The binder covered a patch of the HEPN domain-containing protein from Spirochaetia made up of two helical stretches and a loop leading into the second. The first stretch offered mainly aliphatic side chains, the loop a leucine and prolines, and the second stretch a leucine between acidic residues. The binder was an antibody Fv, with heavy (HC) and light (LC) chains each numbered sequentially.

Target sequence: MGEEQAKIHALNKIVSIIDEKASIYKNERKSMPNARAIAEKKLILDLIDDGMKLAKTILPKPVDLIKDLETLNKQFMNL

Starting design: VH: QVQLQESGPGLVKPSQTLSLTCSFSGFSLSDSGYGFGWIRQPSGKGLEWLAYISWEGYTVYNPSLKSRLTISKDTSKNQVSLKITSVTAADTAVYFCARYYNQALGYWGQGTLVTVSS VL: DIQMTQSTSSLSASVGDRVTITCRASSSIFKSLAWYQQKPGKAVKLLIYYTSKLQSGVPSRFSGSGSGTDYTLTISSLQQEDFATYFCQQLLVTPFTFGQGTKLEIK

All structures and changes in binding described here came from computation, not from measurement. Each mutant was compared with its parent, the best design up to that point.

The first mutant combined HC Gln103 to Trp with LC Ser28 to Arg. Gln103, in CDR-H3, lay against target Pro62 and hydrogen-bonded to the backbone of target Asp64 and Leu65. Ser28, in CDR-L1, only grazed target Asn12, Ser16 and Asp19. In the prediction, the pair made the binder less sticky toward the target. No reliable bound arrangement emerged, and the effects of the two edits could not be separated.

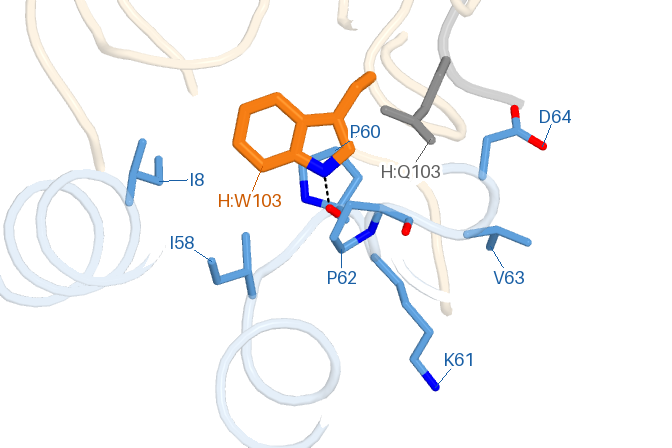
HC Gln103 to Trp near target Pro60, Pro62 and Asp64, with the old side chain gray, the new one orange and target residues blue. Throughout, dashed lines are the polar contacts of just the one model drawn; the discussion ignores those that don't recur across predictions.

HC Gln103 to Tyr, made alone, replaced the same backbone-binding amide with a phenol. Against the parent, it was predicted to lose on binding. The mutant could not be placed with confidence, perhaps because a rigid ring could not reproduce the hydrogen bonds of a slim, flexible glutamine.

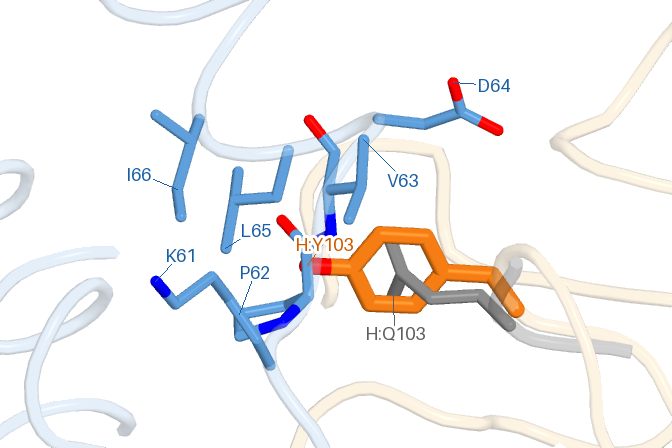
HC Gln103 to Tyr, laid onto the parent's pose, near target Pro62, Asp64 and Leu65.

LC Lys53 to Phe changed a CDR-L2 residue that formed a salt bridge with target Asp64. The edit was computed to be detrimental to binding. The complex became uncertain; a plausible cause was that phenylalanine offered the carboxylate neither a charge nor a hydrogen bond.

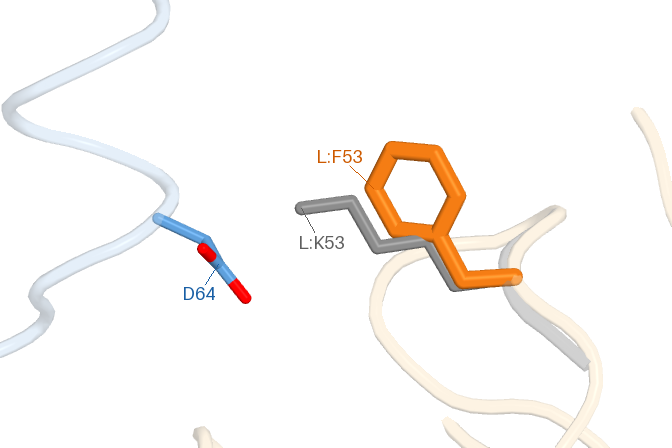
LC Lys53 to Phe, laid onto the parent's pose, beside target Asp64.

LC Phe30 to Leu altered a CDR-L1 residue that rested on target Val15 and Leu65. In this mutant the modelled interaction was strengthened, and it became the parent. The binder shifted, and Leu30 kept both contacts while adding target Leu11 and Asn12. The backbone of LC Ser28 gained a hydrogen bond to target Asn12, and LC Leu92 met target Ile8. The smaller aliphatic side chain probably settled between the helices more easily than the ring.

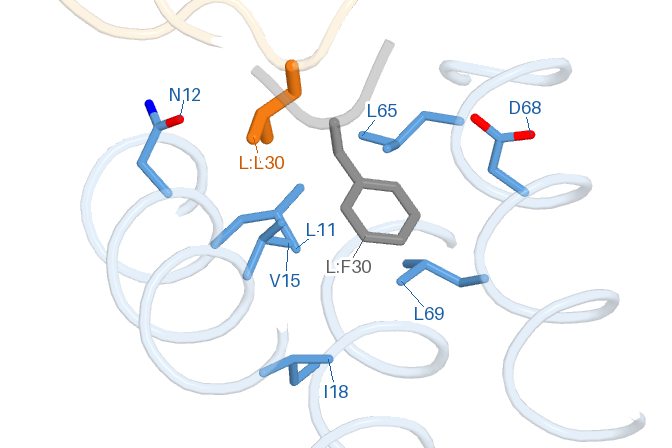
LC Phe30 to Leu among target Leu11, Asn12, Val15 and Leu65.

LC Leu92 to Gly removed the CDR-L3 side chain now lying against target Ile8. Predicted binding trailed the parent's by a wide margin. No dependable pose remained, suggesting that the hydrophobic contact mattered or that glycine loosened the loop.

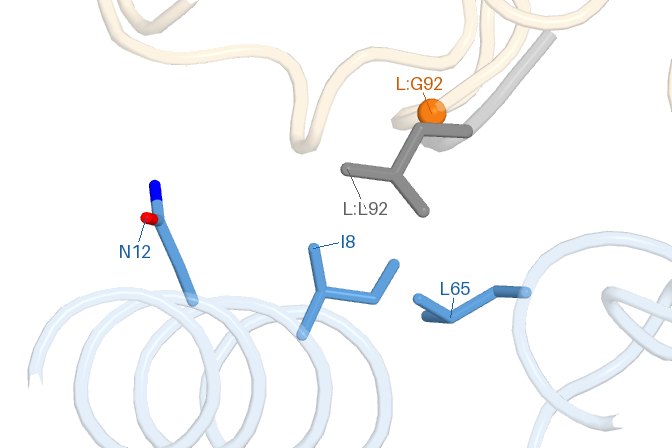
LC Leu92 to Gly near target Ile8, Asn12 and Leu65.

LC Val93 to Gly removed the adjacent side chain, which also lay against target Ile8. In the model, this made the binder far stickier, and the edit was carried forward. Gly93 only brushed Ile8, while LC Asp1 gained a hydrogen bond to target Gln5. Glycine may have relieved crowding or backbone strain, as the contacts alone hardly explained so large a gain.

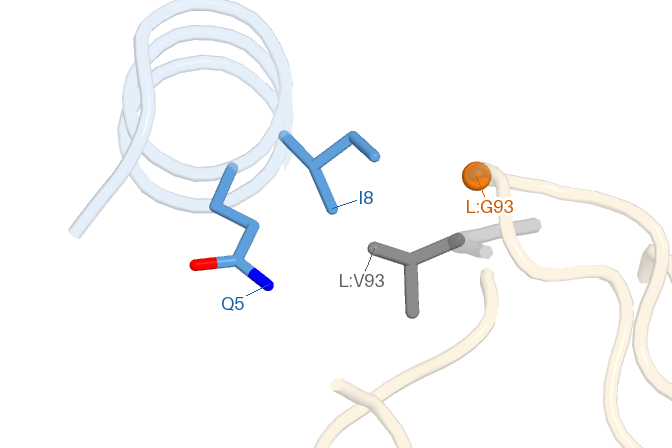
LC Val93 to Gly near target Gln5 and Ile8.

HC Tyr52 to Val and HC Tyr58 to Val came together in CDR-H2, where the rings touched target Pro60 and Leu59, respectively. The pair was predicted to lose heavily to the parent. Val52 had no steady contact, whereas Val58 touched target Glu4 and Leu59. The binder shifted, bringing HC Ser54 and Glu56 onto the target loop but breaking the hydrogen bonds from HC Gln103 to the target backbone and from LC Asp1 to target Gln5. The new packing apparently could not make up for those losses.

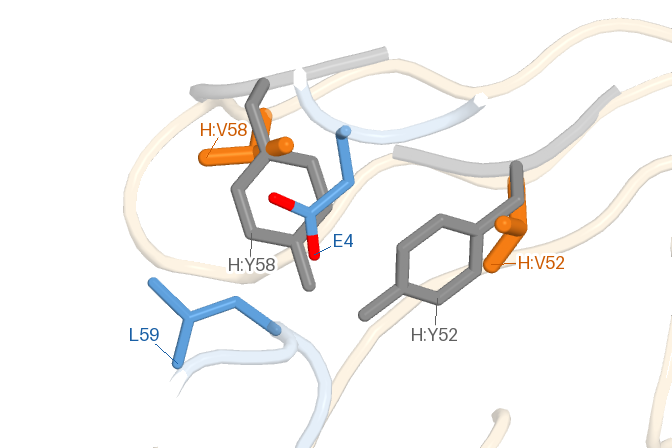
HC Tyr52 to Val and Tyr58 to Val, with the parent laid onto the new pose, near target Glu4 and Leu59.

LC Ser28 to Lys was paired with LC Thr94 to Arg. Ser28 bonded through its backbone to target Asn12, and Thr94, in CDR-L3, skimmed target Leu59 and Pro60. The combination was computed to be detrimental to binding. Lys28 kept the backbone bond, and Arg94 formed a salt bridge with target Glu4, but HC Gln103 and LC Asp1 lost their hydrogen bonds to the target. The new charge pair seemed to be outweighed by disruption elsewhere.

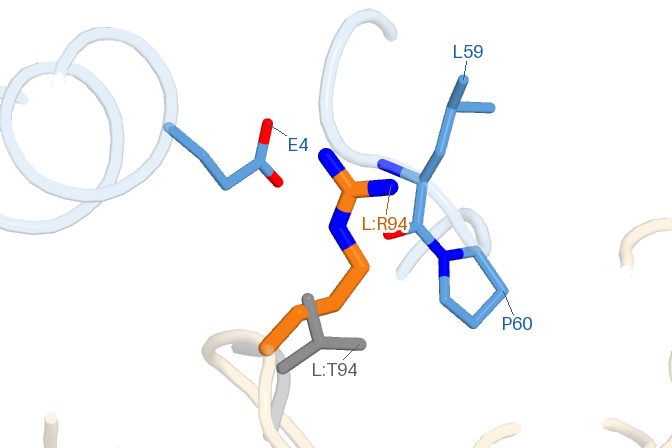
LC Thr94 to Arg near target Glu4, Leu59 and Pro60.

HC Tyr58 to Asp came with HC Ala104 to Gly. Tyr58 rested on target Leu59, while Ala104, in CDR-H3, had no steady target contact. The modelled interaction was strengthened, and both edits entered the parent. Asp58 still touched Leu59, now joined by HC Val60, and Gly104 made no steady contact. HC Gln103 added packing against target Asp64 and a hydrogen bond to it from its own backbone. The contact of HC Tyr100 with target Pro60 and the bond from LC Asp1 to target Gln5 were lost. Glycine may have let Gln103 settle closer, but neither edit was tested alone.

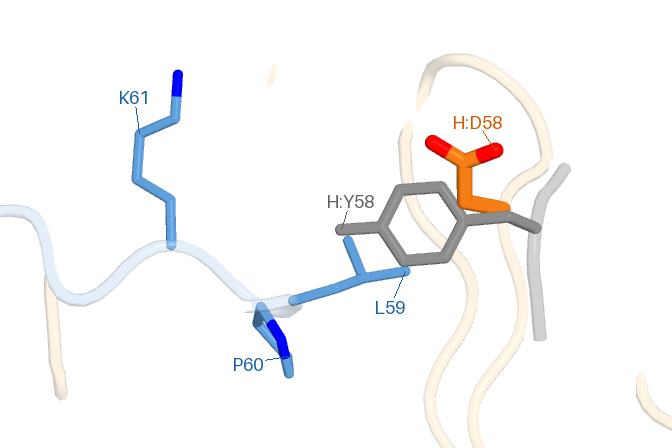
HC Tyr58 to Asp near target Leu59, Pro60 and Lys61.

HC Asn102 to Pro changed a CDR-H3 residue in only glancing contact with target Val63, Asp64 and Lys67. Predicted binding fell far behind the parent's. Pro102 made no steady contact, and although HC Tyr52 reached target Leu59, target Asp64 lost both its bond to the HC Gln103 backbone and its packing with the framework residue LC Tyr49. Asparagine may have supported a loop shape that proline could not.

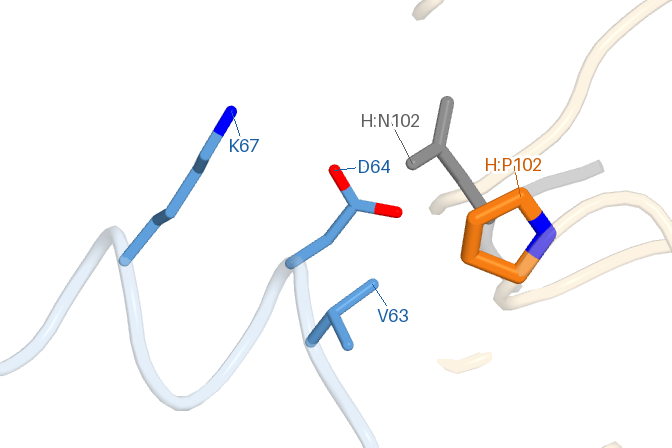
HC Asn102 to Pro near target Val63, Asp64 and Lys67.

LC Leu30 to Ile was combined with LC Tyr50 to Arg. Leu30 touched target Leu11, Asn12, Val15 and Leu65. Tyr50, in CDR-L2, lay across target Asp64, Leu65 and Asp68 and hydrogen-bonded to Asp68. In the prediction, the pair left the binder far less sticky. There was no trustworthy pose, and this mutant alone could not show which edit was responsible.

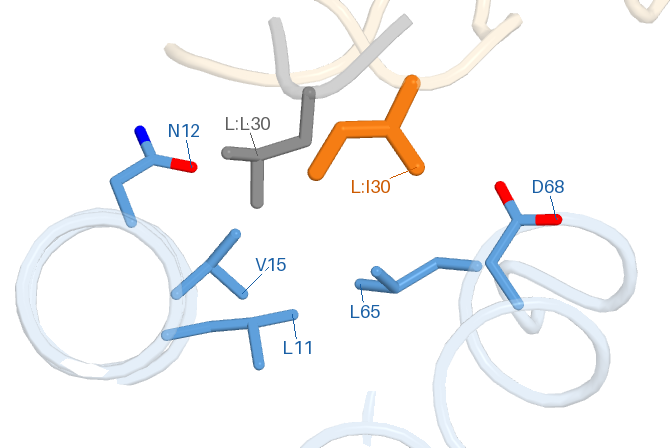
LC Leu30 to Ile near target Leu11, Asn12, Val15, Leu65 and Asp68.

LC Leu30 to Ile was then made alone, at the same site between the target helices. It was predicted to roughly tie with the parent, which was retained. Ile30 touched the same target residues as leucine. This pointed to LC Tyr50 to Arg as the likely cause of the preceding loss: even beside two aspartates, a positive charge seemed a poor substitute for tyrosine's ring and hydroxyl.

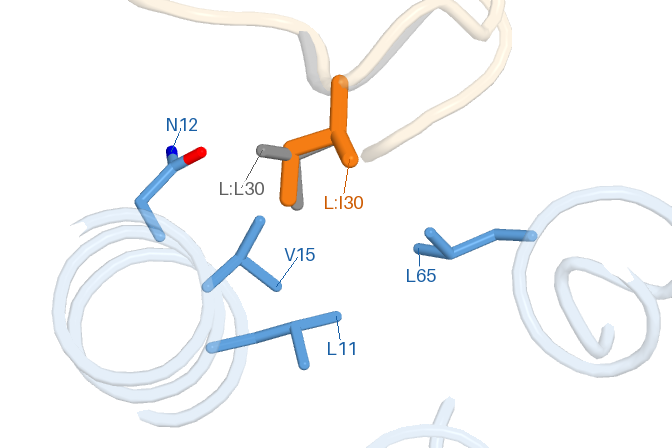
LC Leu30 to Ile among target Leu11, Asn12, Val15 and Leu65.

LC Ser28 to Asn accompanied LC Tyr49 to Asn. The Ser28 backbone bonded to target Asn12, and Tyr49 leaned on target Asp64. The pair was computed to be strongly detrimental to binding. Asn28 kept the bond and added packing against Asn12, but Asn49 scarcely reached Asp64. HC Gln103 lost part of its hold on target Asp64 and its bond to the target Leu65 backbone. That disruption probably outweighed new packing by HC Tyr100 and LC Lys53, though neither edit was isolated.

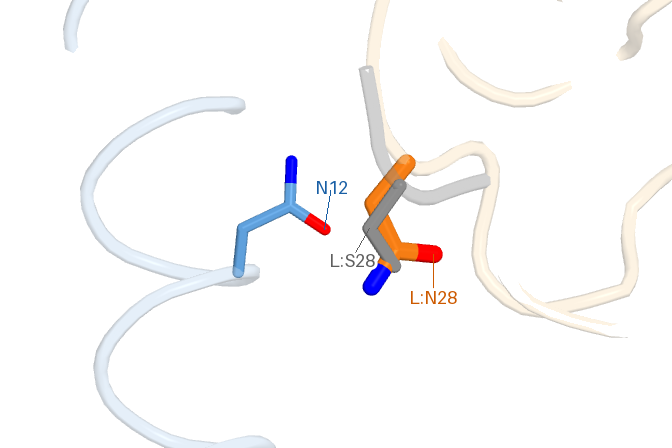
LC Ser28 to Asn beside target Asn12.

HC Gln103 to Trp was made alone in the current parent, where glutamine touched target Pro62 and Asp64 and hydrogen-bonded to Asp64 and Leu65. The modelled interaction was greatly weakened. As with tyrosine, no reliable pose emerged, consistent with a site that needed an amide more than aromatic bulk.

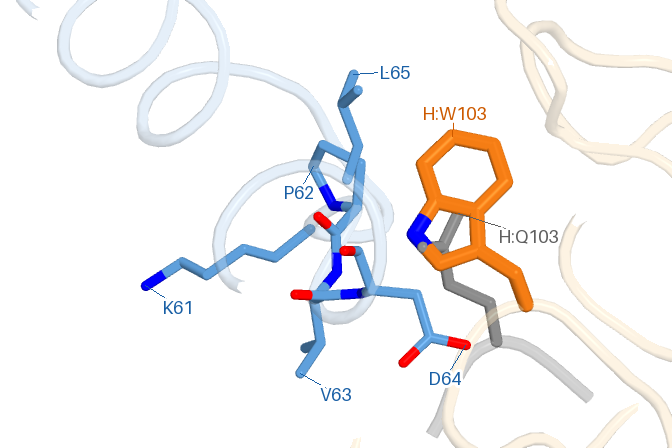
HC Gln103 to Trp near target Pro62, Asp64 and Leu65.

HC Val60 to Leu lengthened a CDR-H2 side chain that touched target Leu59. Predicted binding lagged far behind the parent's. Leu60 kept that contact, and HC Tyr52, HC Tyr100 and LC Lys53 gained packing, but target Asp64 lost its contacts with the HC Gln103 backbone and LC Tyr49. The extra bulk may have disturbed the fit across the interface.

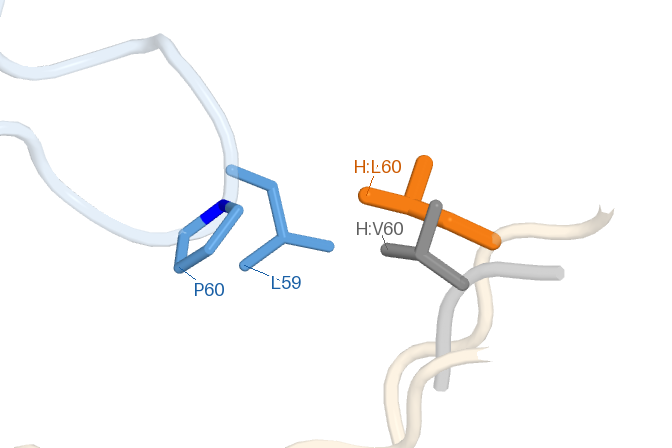
HC Val60 to Leu near target Leu59 and Pro60.

HC Asn102 to Leu put a nonpolar side chain of similar size where asparagine skimmed target Val63, Asp64 and Lys67. In the model, the binder became much less sticky. Its placement was uncertain. Together with the proline mutant, this suggested that asparagine helped shape CDR-H3 or suited the charged surroundings, roles its slight contacts did not reveal.

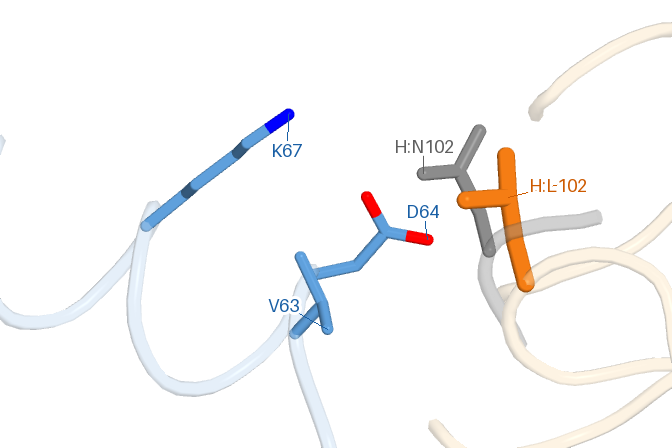
HC Asn102 to Leu near target Val63, Asp64 and Lys67.

LC Leu92 to Ile and LC Gly93 to Glu changed neighbours that, respectively, pressed on and grazed target Ile8. The pair was predicted to lose badly to the parent. No convincing complex resulted. Altered branching at LC position 92, or bulk and charge at 93, could have spoiled the fit against this hydrophobic spot.

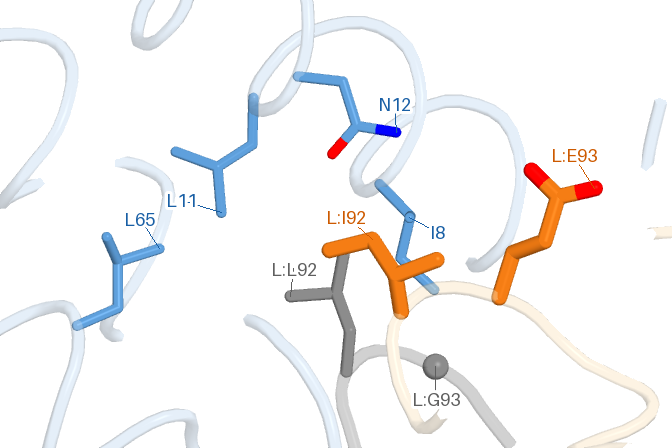
LC Leu92 to Ile and Gly93 to Glu near target Ile8, Leu11, Asn12 and Leu65.

HC Gln103 to Lys placed a flexible, positive side chain where glutamine held the backbone of target Asp64 and Leu65. The edit was computed to be highly detrimental to binding. Lys103 found no steady contact, and LC Tyr49 left target Asp64, although HC Tyr100 regained target Pro60. An amide can both donate and accept hydrogen bonds, and lysine, like the two aromatics, apparently could not match its fit to the backbone.

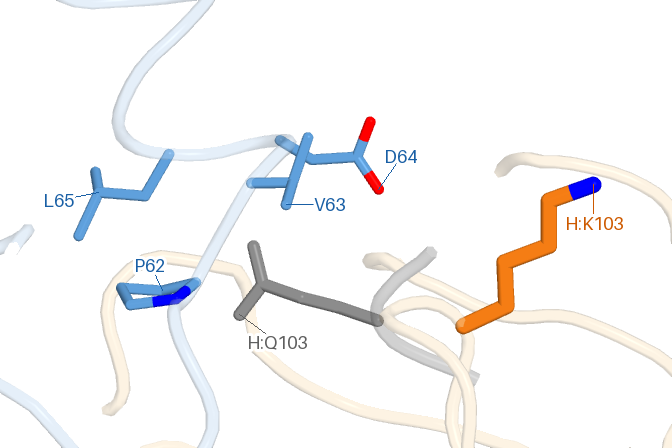
HC Gln103 to Lys near target Pro62, Val63, Asp64 and Leu65.

The best design overall carried LC Phe30 to Leu, LC Val93 to Gly, HC Tyr58 to Asp and HC Ala104 to Gly. It was predicted to bind far better than the start, and its interface was modelled with confidence.

Final design: VH: QVQLQESGPGLVKPSQTLSLTCSFSGFSLSDSGYGFGWIRQPSGKGLEWLAYISWEGDTVYNPSLKSRLTISKDTSKNQVSLKITSVTAADTAVYFCARYYNQGLGYWGQGTLVTVSS VL: DIQMTQSTSSLSASVGDRVTITCRASSSILKSLAWYQQKPGKAVKLLIYYTSKLQSGVPSRFSGSGSGTDYTLTISSLQQEDFATYFCQQLLGTPFTFGQGTKLEIK

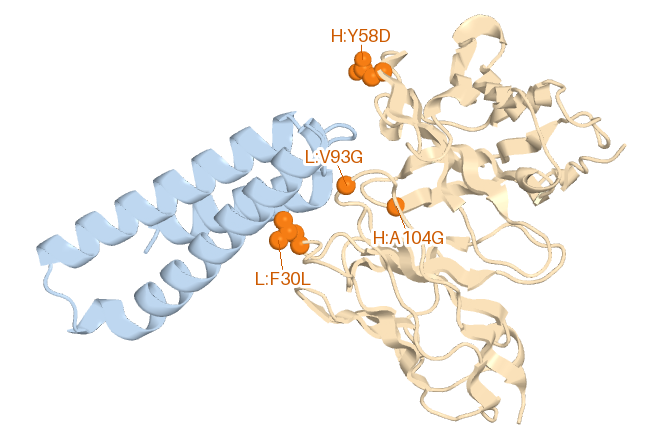
The whole final complex, with the target pale blue, the binder pale orange and side chains that differ from the start as orange spheres.

Around target Asp64, Leu65 and Asp68, the predictions favored a precise polar fit: glutamine at HC 103 for the target backbone, asparagine beside it at HC 102, lysine at LC 53 for the salt bridge, and probably tyrosines at LC 49 and 50. On the hydrophobic helical face they favored leucine or isoleucine at LC 30, leucine at LC 92 against target Ile8, and glycine at LC 93. Target Leu59 and Pro60 were covered by HC Tyr52, Asp58 and Val60 and by LC Phe96, with Asp58 supported only in combination with HC Gly104. The predictions disfavored aromatics or lysine at HC 103, proline or leucine at HC 102, leucine at HC 60, and valines at HC 52 and 58 together. They also repeatedly disfavored new contacts that came at the expense of the hydrogen bonds made by HC Gln103.